Changing a minibinder against the molybdopterin synthase sulfur carrier subunit

The target is the molybdopterin synthase sulfur carrier subunit from Bacillales.

Target sequence: MINVLLFAGIREKAGRDTIRCERKGITVGELKLWLAETYPELADDMKRVMIAVNEEFADDSTVLKDGDQVAVIPPVSGG

Starting binder sequence: MSEKTRKFIEKVEELMFNAGKEALYEYLEKEREKVSREELINMGEFAIEYMGEKDGEIMKRVLRRFVDRFLQ

Computed backbone of the complex, before any changes:
């Protein structure tokens, strides 16, 4: 079970603070694709987010483990 | 904050949101060669505070862990 934490505009668009993903053995990049497919309203945001896994900056190639906390943080400076 | 520090923060933010961890590390390794350790530490501390205010407390914690590990 991967716990996805949502912030700022992503949280507002999704109407929730968290998403739980039951996929196993996936990468951060694969998680982004799953989020975009499962929550189409977030698809564009997944193109420009900072990902932290257990409070460490992570690349798309990072392999996720059961119990991982994934923070999906969009840039706030839209303005 | 100095213009040098502002440009550093903007580049770090760009890389974190548009390029990824490997590109950020490559940039930081080059910056480490150009400035003193003390200056790099100070620039890192300003990045933490600035980006923490923009992107929230979780960003601050992520950057804190990153800076501590990178600048040992």
């Amino acid at each position: 079970m991967i716990n996805v934490l949502l912030f700022a505009g992503i949280r507002e668009k999704a109407g929730r603070d968290t998403i739980r993903c039951e996929r196993k053995g996936i990468t951060v990049g694969e998680l982004k694709l799953w989020l975009a497919e499962t929550y189409p309203e977030l698809a564009d945001d997944m193109k420009r987010v900072m990902i932290a896994v257990n409070e460490e900056f992570a690349d798309d190639s990072t392999v996720l483990k059961d119990g991982d906390q994934v923070a999906v943080i969009p840039p706030v400076s839209g303005g | 904050m100095s213009e040098k520090t502002r440009k550093f923060i903007e580049k770090v933010e760009e890389l974190m949101f548009n390029a990824g961890k490997e590109a950020l590390y490559e940039y930081l390794e080059k910056e480490r060669e150009k400035v003193s350790r003390e200056e790099l530490i100070n620039m890192g501390e300003f990045a933490i505070e600035y980006m923490g205010e923009k992107d929230g407390e979780i960003m601050k914690r992520v950057l804190r862990r990153f800076v501590d590990r990178f600048l040992q």

Every structure and binding outcome here is a prediction drawn from a modeled interface, not a measurement.

Step 1. What do E22K and D55H do to the starting binder? Prediction: Together they are expected to stabilize the complex greatly. Binder residue 22, in helix 2, goes from grazing target D59 to hydrogen bonding with it through the backbone, and the lysine may also relieve repulsion between acids. In helix 3, H55 keeps the aspartate's hydrogen bond to the target V76 backbone and extends its packing to target P75, a plausible partner for a ring. Binder F17 gains a backbone bond to target V49. Neither change can be credited alone, and this design becomes the parent, the best so far, on which the next step builds.

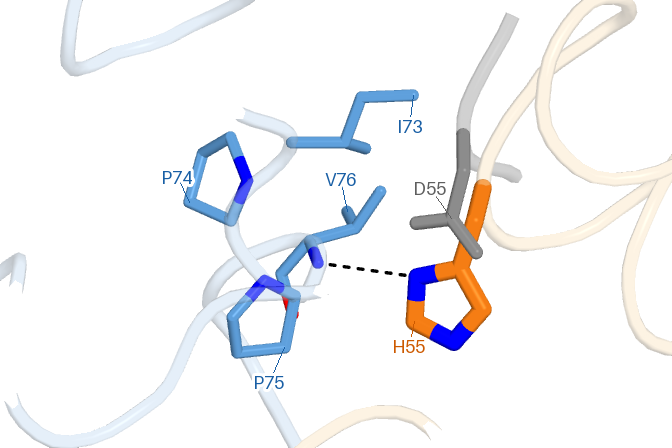
D55H beside target I73, P74, P75 and V76, with the old side chain gray, the new one orange and target residues blue. Only one of the repeated predictions is pictured each time, with dashes for its possible hydrogen bonds; only those that persist from model to model count as bonds in the text.

Step 2. How does the parent respond to L15N and I58E? Prediction: The complex is strongly destabilized, and no reliable pose emerges. In the parent, L15 in helix 1 only brushes target F57, while I58 in helix 4 rests on target F7 and I73. A carboxylate against those nonpolar side chains would be costly to strip of water, though L15N may contribute too. The parent stays.

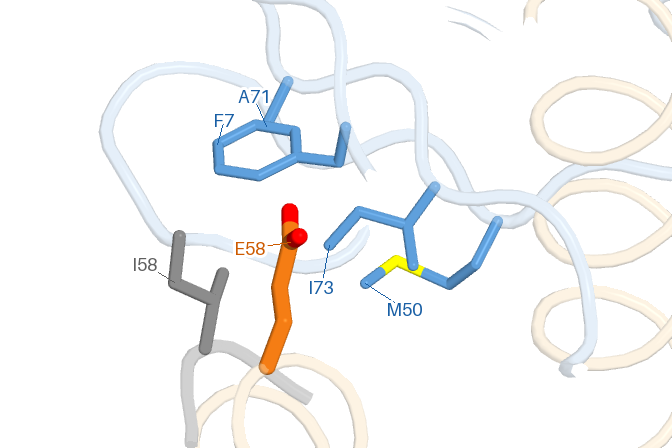
I58E overlaid on the parent's pose, with target F7, M50, A71 and I73.

Step 3. What follows from K7E with R69K? Prediction: Stability is essentially unchanged. Binder position 7, in helix 1, has no lasting target contact with either charge. In helix 4, K69 preserves the arginine's salt bridge to target E56, suggesting that either positive side chain serves. The backbone bond from binder F17 to target V49 disappears without evident cost. Neither change is kept.

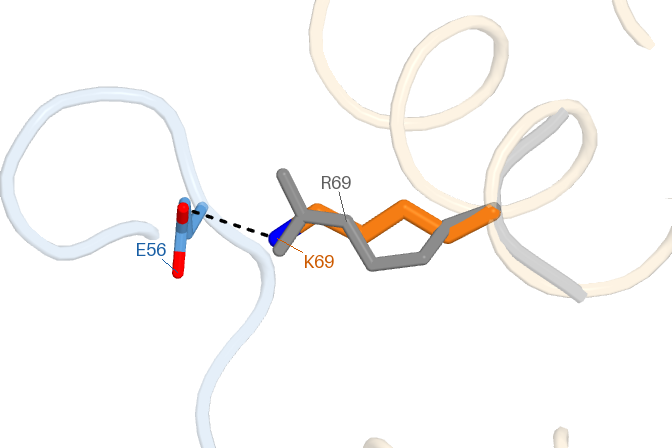
R69K beside target E56.

Step 4. What happens with R61L and F66M, both in helix 4? Prediction: A large destabilization of the complex is expected. L61 cannot form the arginine's salt bridge to target E55 and hardly reaches it. M66 still lies against target F57, but a flexible chain may fit that ring less well than another aromatic does. Binder F17 and K22 also lose their backbone bonds to the target. The parent is retained.

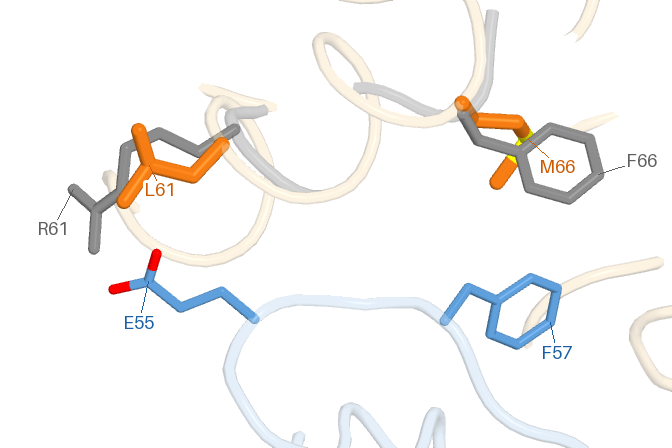
F66M and R61L with target E55 and F57.

Step 5. And if the changes are G20R and R61Q? Prediction: The complex is about as stable as before. Binder position 20, in a loop, skims target F57, A58 and D59 as either residue. Q61 gives up the salt bridge to target E55, and binder N18 loses hold of target R48. Unless R20 compensates, that bridge seems dispensable, which points toward F66M, or the leucine itself, in step 4. The parent carries on.

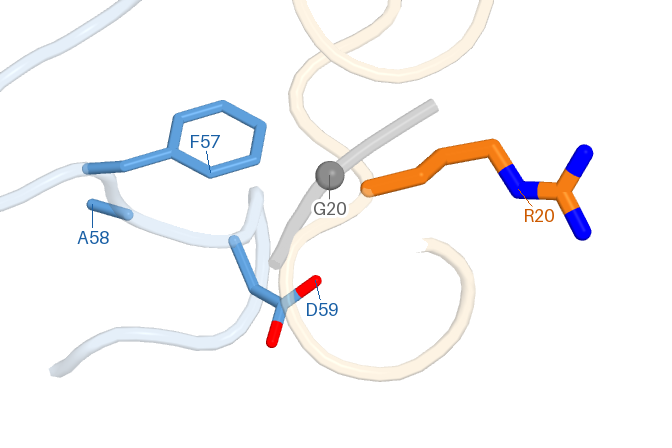
G20R near target F57, A58 and D59.

Step 6. What is the effect of A19E plus I58L? Prediction: The pair is computed to stabilize the complex. Binder position 19, ending helix 1, loses a faint contact with target D59. L58 stays on target F7 and I73 and now also packs against target E55. Leucine preserves the nonpolar character that glutamate removed in step 2 and generally suits helices better than isoleucine, so it is the likelier contributor, though untested alone. Both changes enter the new parent.

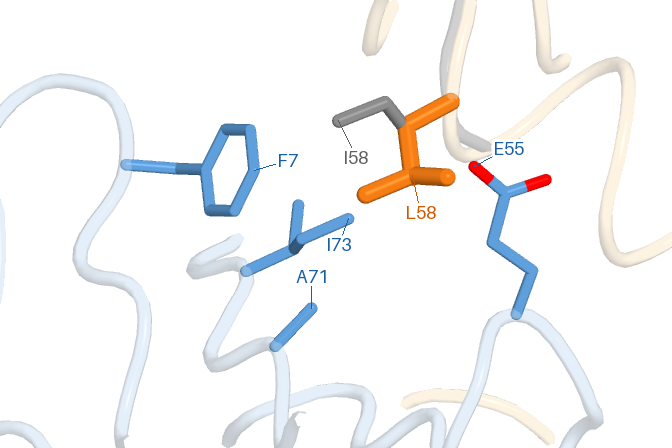
I58L among target F7, E55, A71 and I73.

Step 7. How do K11E and K54Q fare? Prediction: They destabilize the modeled complex. Binder position 11, in helix 1, stays clear of the target, and position 54, in helix 3, only grazes target V76 before and after. Binder K21 loses its backbone bond to target A58. The contacts explain little, but removing positive charge might matter against a target face with several acids. Both changes are dropped.

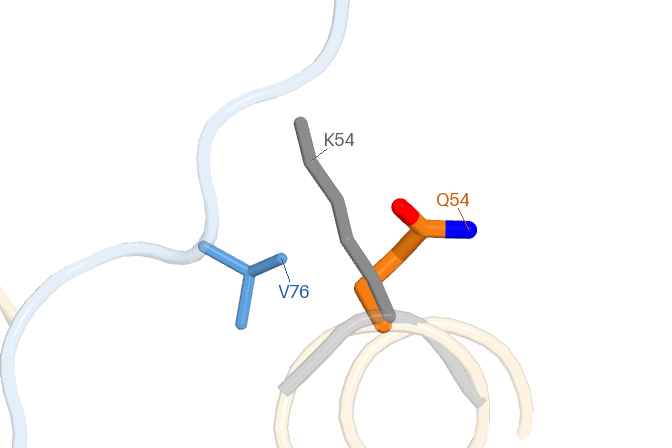
K54Q near target V76.

Step 8. What comes of L15T and L24V? Prediction: Sharp destabilization is the computed result. L24, in helix 2, packs against target F57 and L15 brushes it, but neither shorter replacement keeps steady contact. Binder K21 shifts its hydrogen bonding from the backbone of target A58 to that of F57. The target's ring probably needs leucine's reach, and both β-branched replacements are also poorer helix formers. The parent stands.

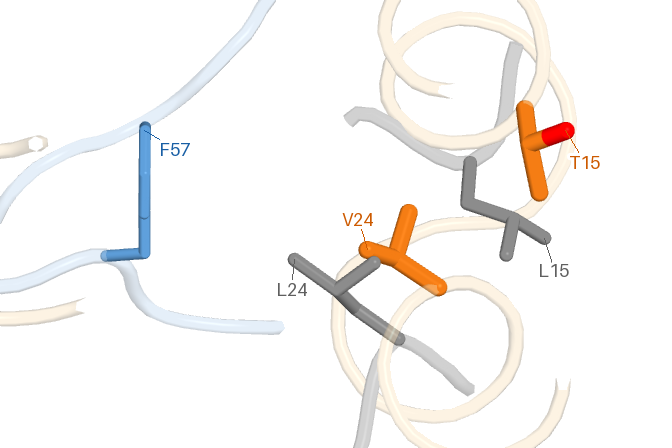
L24V and L15T around target F57.

Step 9. What if F17 and M59 both become leucine, as F17L and M59L? Prediction: The complex is expected to be far less stable. F17, in helix 1, spreads across target R48, V49, M50, P74 and P75, whereas L17 meets only target V76. L59, in helix 4, keeps target M50 and adds I73. Losing the broad aromatic contact is the more apparent cause, although the changes are not separated. Neither is carried forward.

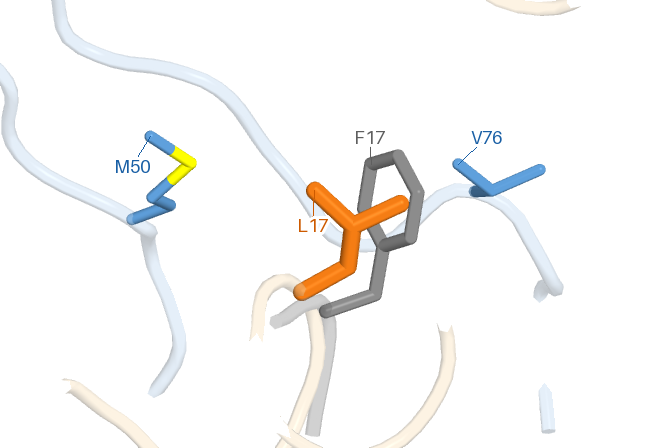
F17L with target M50 and V76, the old binder laid onto the new pose.

Step 10. Where do M16S and F17W lead? Prediction: They destabilize the complex severely, leaving no trustworthy binding pose. The parent's M16, in helix 1, lies on target M50 and F57, a nonpolar surface that a small, polar serine could hardly cover. Tryptophan remains aromatic but may be too large for the space binder F17 fills. Either could be responsible, and the parent remains.

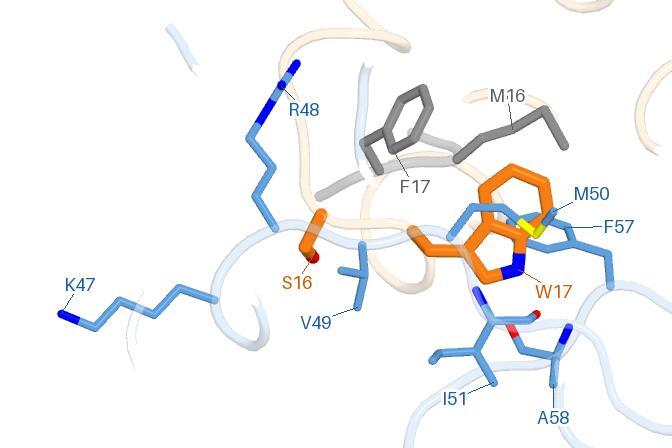
F17W and M16S overlaid on the parent's pose, with target K47, R48, V49, M50, I51, F57 and A58.

Step 11. What results from H55G with F66L? Prediction: This pair is expected to destabilize the complex greatly. G55 loses the histidine's packing on target P75 and its hydrogen bond to the V76 backbone, barely reaching that valine. L66 retains only a glancing contact with target F57. The binder thus gives up a ring at each of these sites, and glycine may also loosen helix 3. The parent is kept.

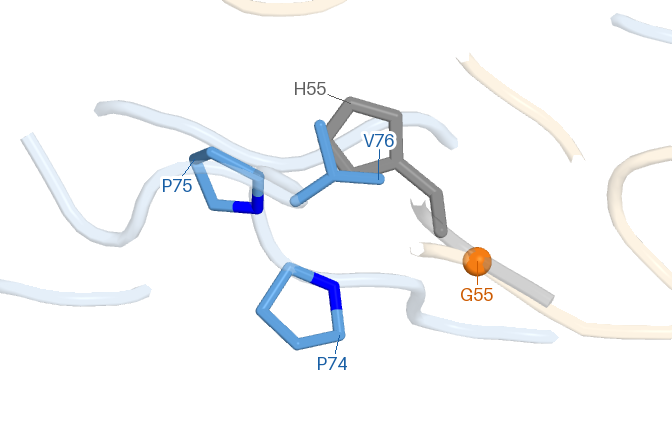
H55G beside target P74, P75 and V76.

Step 12. How does the complex take K54H and R65A? Prediction: It is destabilized. H54 skims target V76 much as the lysine does. The parent's R65, in helix 4, forms a salt bridge with target E55, hydrogen bonds to its backbone and packs on target E56, all of which alanine loses. That is a plausible cause, but step 7 also replaces binder K54 with a predicted loss, so K54H may share the blame. Neither change stays.

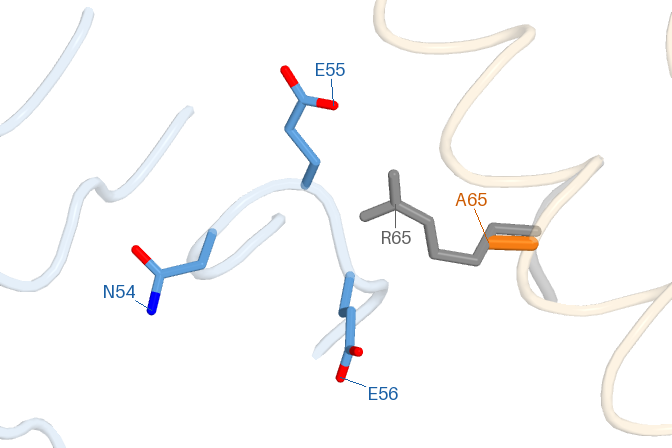
R65A near target N54, E55 and E56.

Step 13. What do R61P and V62K bring? Prediction: They bring a major destabilization, with no dependable pose. Binder V62 sits against target M50, E55 and F57, where a long, charged lysine probably fits poorly. Proline removes the binder's R61 salt bridge to target E55, but since step 5 tolerates that loss, distortion of helix 4 is the likelier problem at this position. The parent is unchanged.

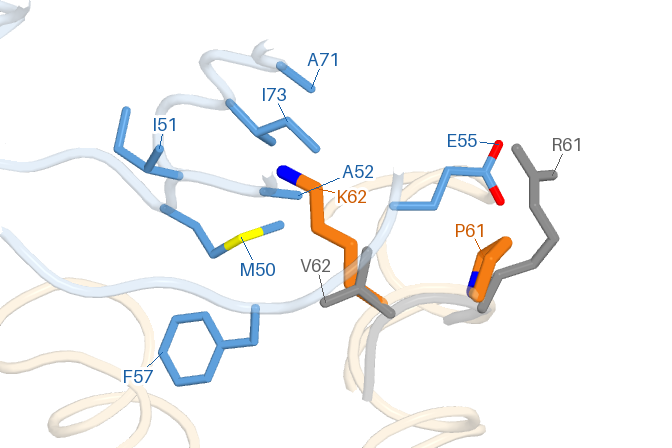
V62K and R61P overlaid on the parent's pose, with target M50, I51, A52, E55, F57, A71 and I73.

Step 14. What is the outcome of K21E and V62H? Prediction: The modeled complex is heavily destabilized and its pose is uncertain. K21, in helix 2, lies along target F57, A58 and D59 and bonds to A58 backbone to backbone. Glutamate there would put negative charge beside the target's aspartate. H62, like the lysine in step 13, brings bulk and polarity to a largely nonpolar spot that valine fits. Both changes are discarded.

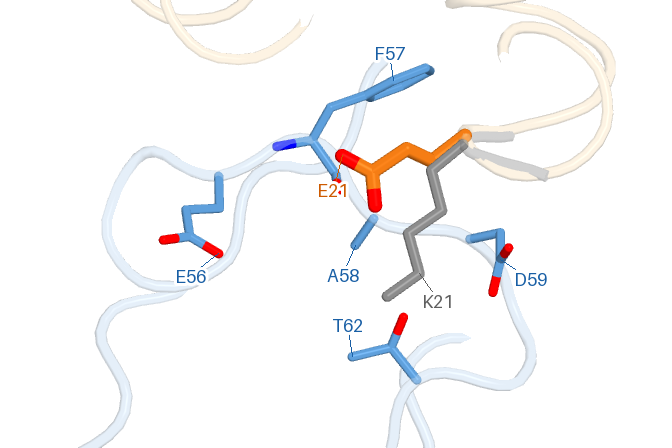
K21E overlaid on the parent's pose, with target E56, F57, A58, D59 and T62.

Step 15. What about M59A and K60G in helix 4? Prediction: These changes are expected to stabilize the complex. A59 still packs on target M50, and binder position 60 has no stable target contact either way. Nearby, binder V62 trades target E55 for A52, while binder R65 gains packing on E55. The smaller side chain at 59 may let the helix settle more snugly, though glycine's role is unresolved. This design becomes the parent.

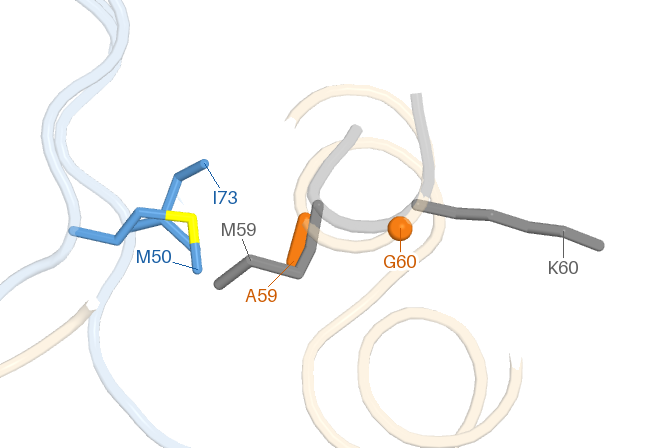
M59A and K60G with target M50 and I73.

Step 16. How do L15F and A59E compare with this parent? Prediction: They destabilize the complex by a wide margin. F15 touches target F57 as lightly as the leucine does. E59 reaches target I73 as well as M50, but this presses a charge against nonpolar side chains, probably at a cost. Binder K21 and K22 lose their backbone bonds to target A58 and D59. The parent holds.

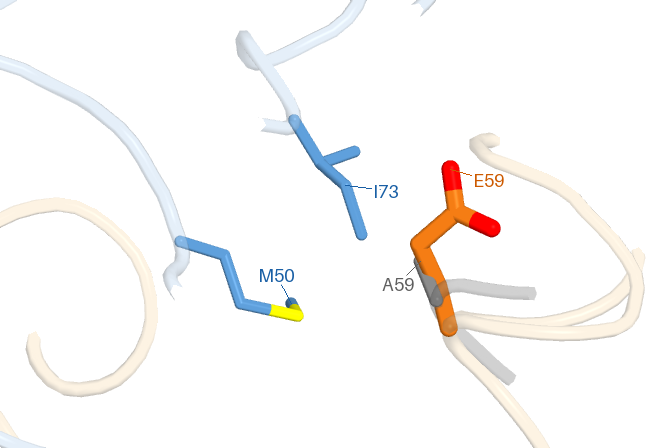
A59E beside target M50 and I73.

Step 17. What follows M16W and N18H in helix 1? Prediction: The computed complex is much less stable. W16 still packs on target M50 and F57, and H18 keeps the asparagine's hydrogen bond and packing with target R48. However, binder F17 loses target R48 and its backbone bond to V49, and binder K21 loses its bond to target A58. The bulkier side chains may push their neighbors out of place. Neither is adopted.

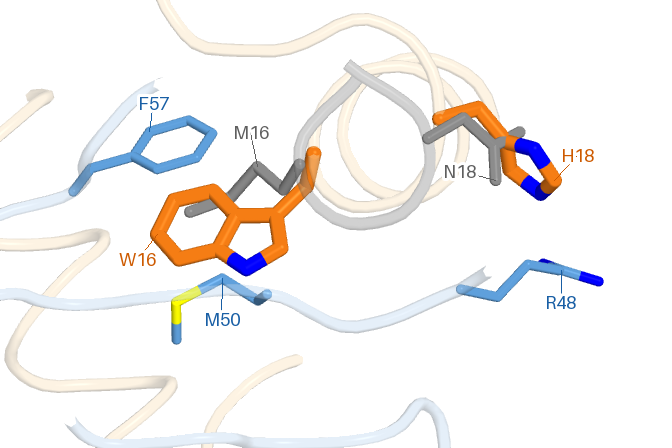
M16W and N18H with target R48, M50 and F57.

Step 18. What do G20A and K54I do? Prediction: The complex is greatly destabilized, and the binder finds no convincing pose. In the parent, G20 only skims target F57, A58 and D59, and K54 only skims target V76, G78 and G79, so contacts do not explain the result. Because arginine is tolerated at binder position 20 in step 5, while every replacement of K54 accompanies a predicted loss, K54I is the stronger suspect. The parent stays.

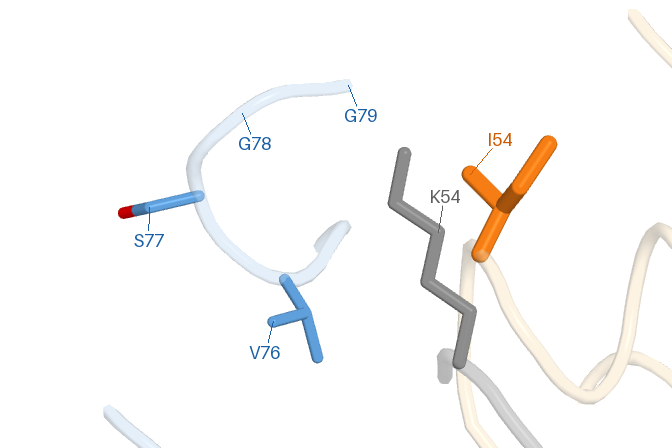
K54I overlaid on the parent's pose, with target V76, S77, G78 and G79.

The best design overall comes from step 15 and carries A19E, E22K, D55H, I58L, M59A and K60G. Its interface is confidently modeled, and it is predicted to form a far more stable complex than the starting binder.

Final binder sequence: MSEKTRKFIEKVEELMFNEGKKALYEYLEKEREKVSREELINMGEFAIEYMGEKHGELAGRVLRRFVDRFLQ

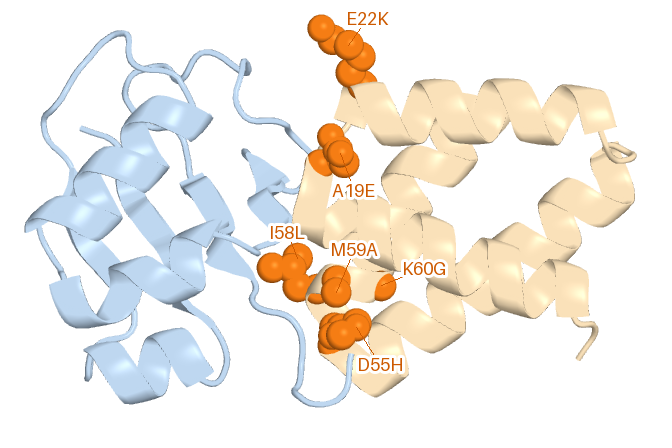
The whole final complex, with the target pale blue, the binder pale orange and side chains that differ from the start as orange spheres.

The predictions favor close-fitting nonpolar cover for target M50, F57, F7 and I73. On the binder, that means methionine at 16, leucine at 24 and 58, alanine at 59, valine at 62 and phenylalanine at 66, with F17 spanning target M50 and the neighboring loops. Around this center, they favor binder H55 against target P75 and V76, N18 at target R48, and lysines at 21 and 22 by target A58 and D59. Target E55 and E56 suit positive partners, namely binder R65 and either arginine or lysine at 69, while R61 appears less important. Binder L15 and K54 seem worth keeping despite their slight contacts.

Since the changes come in pairs, each preference is an inference. The predictions disfavor charged or bulky polar residues at binder positions 58, 59 and 62, an acid at 21, proline within helix 4, tryptophan at 16 or 17, and smaller side chains that withdraw from target F57 or P75.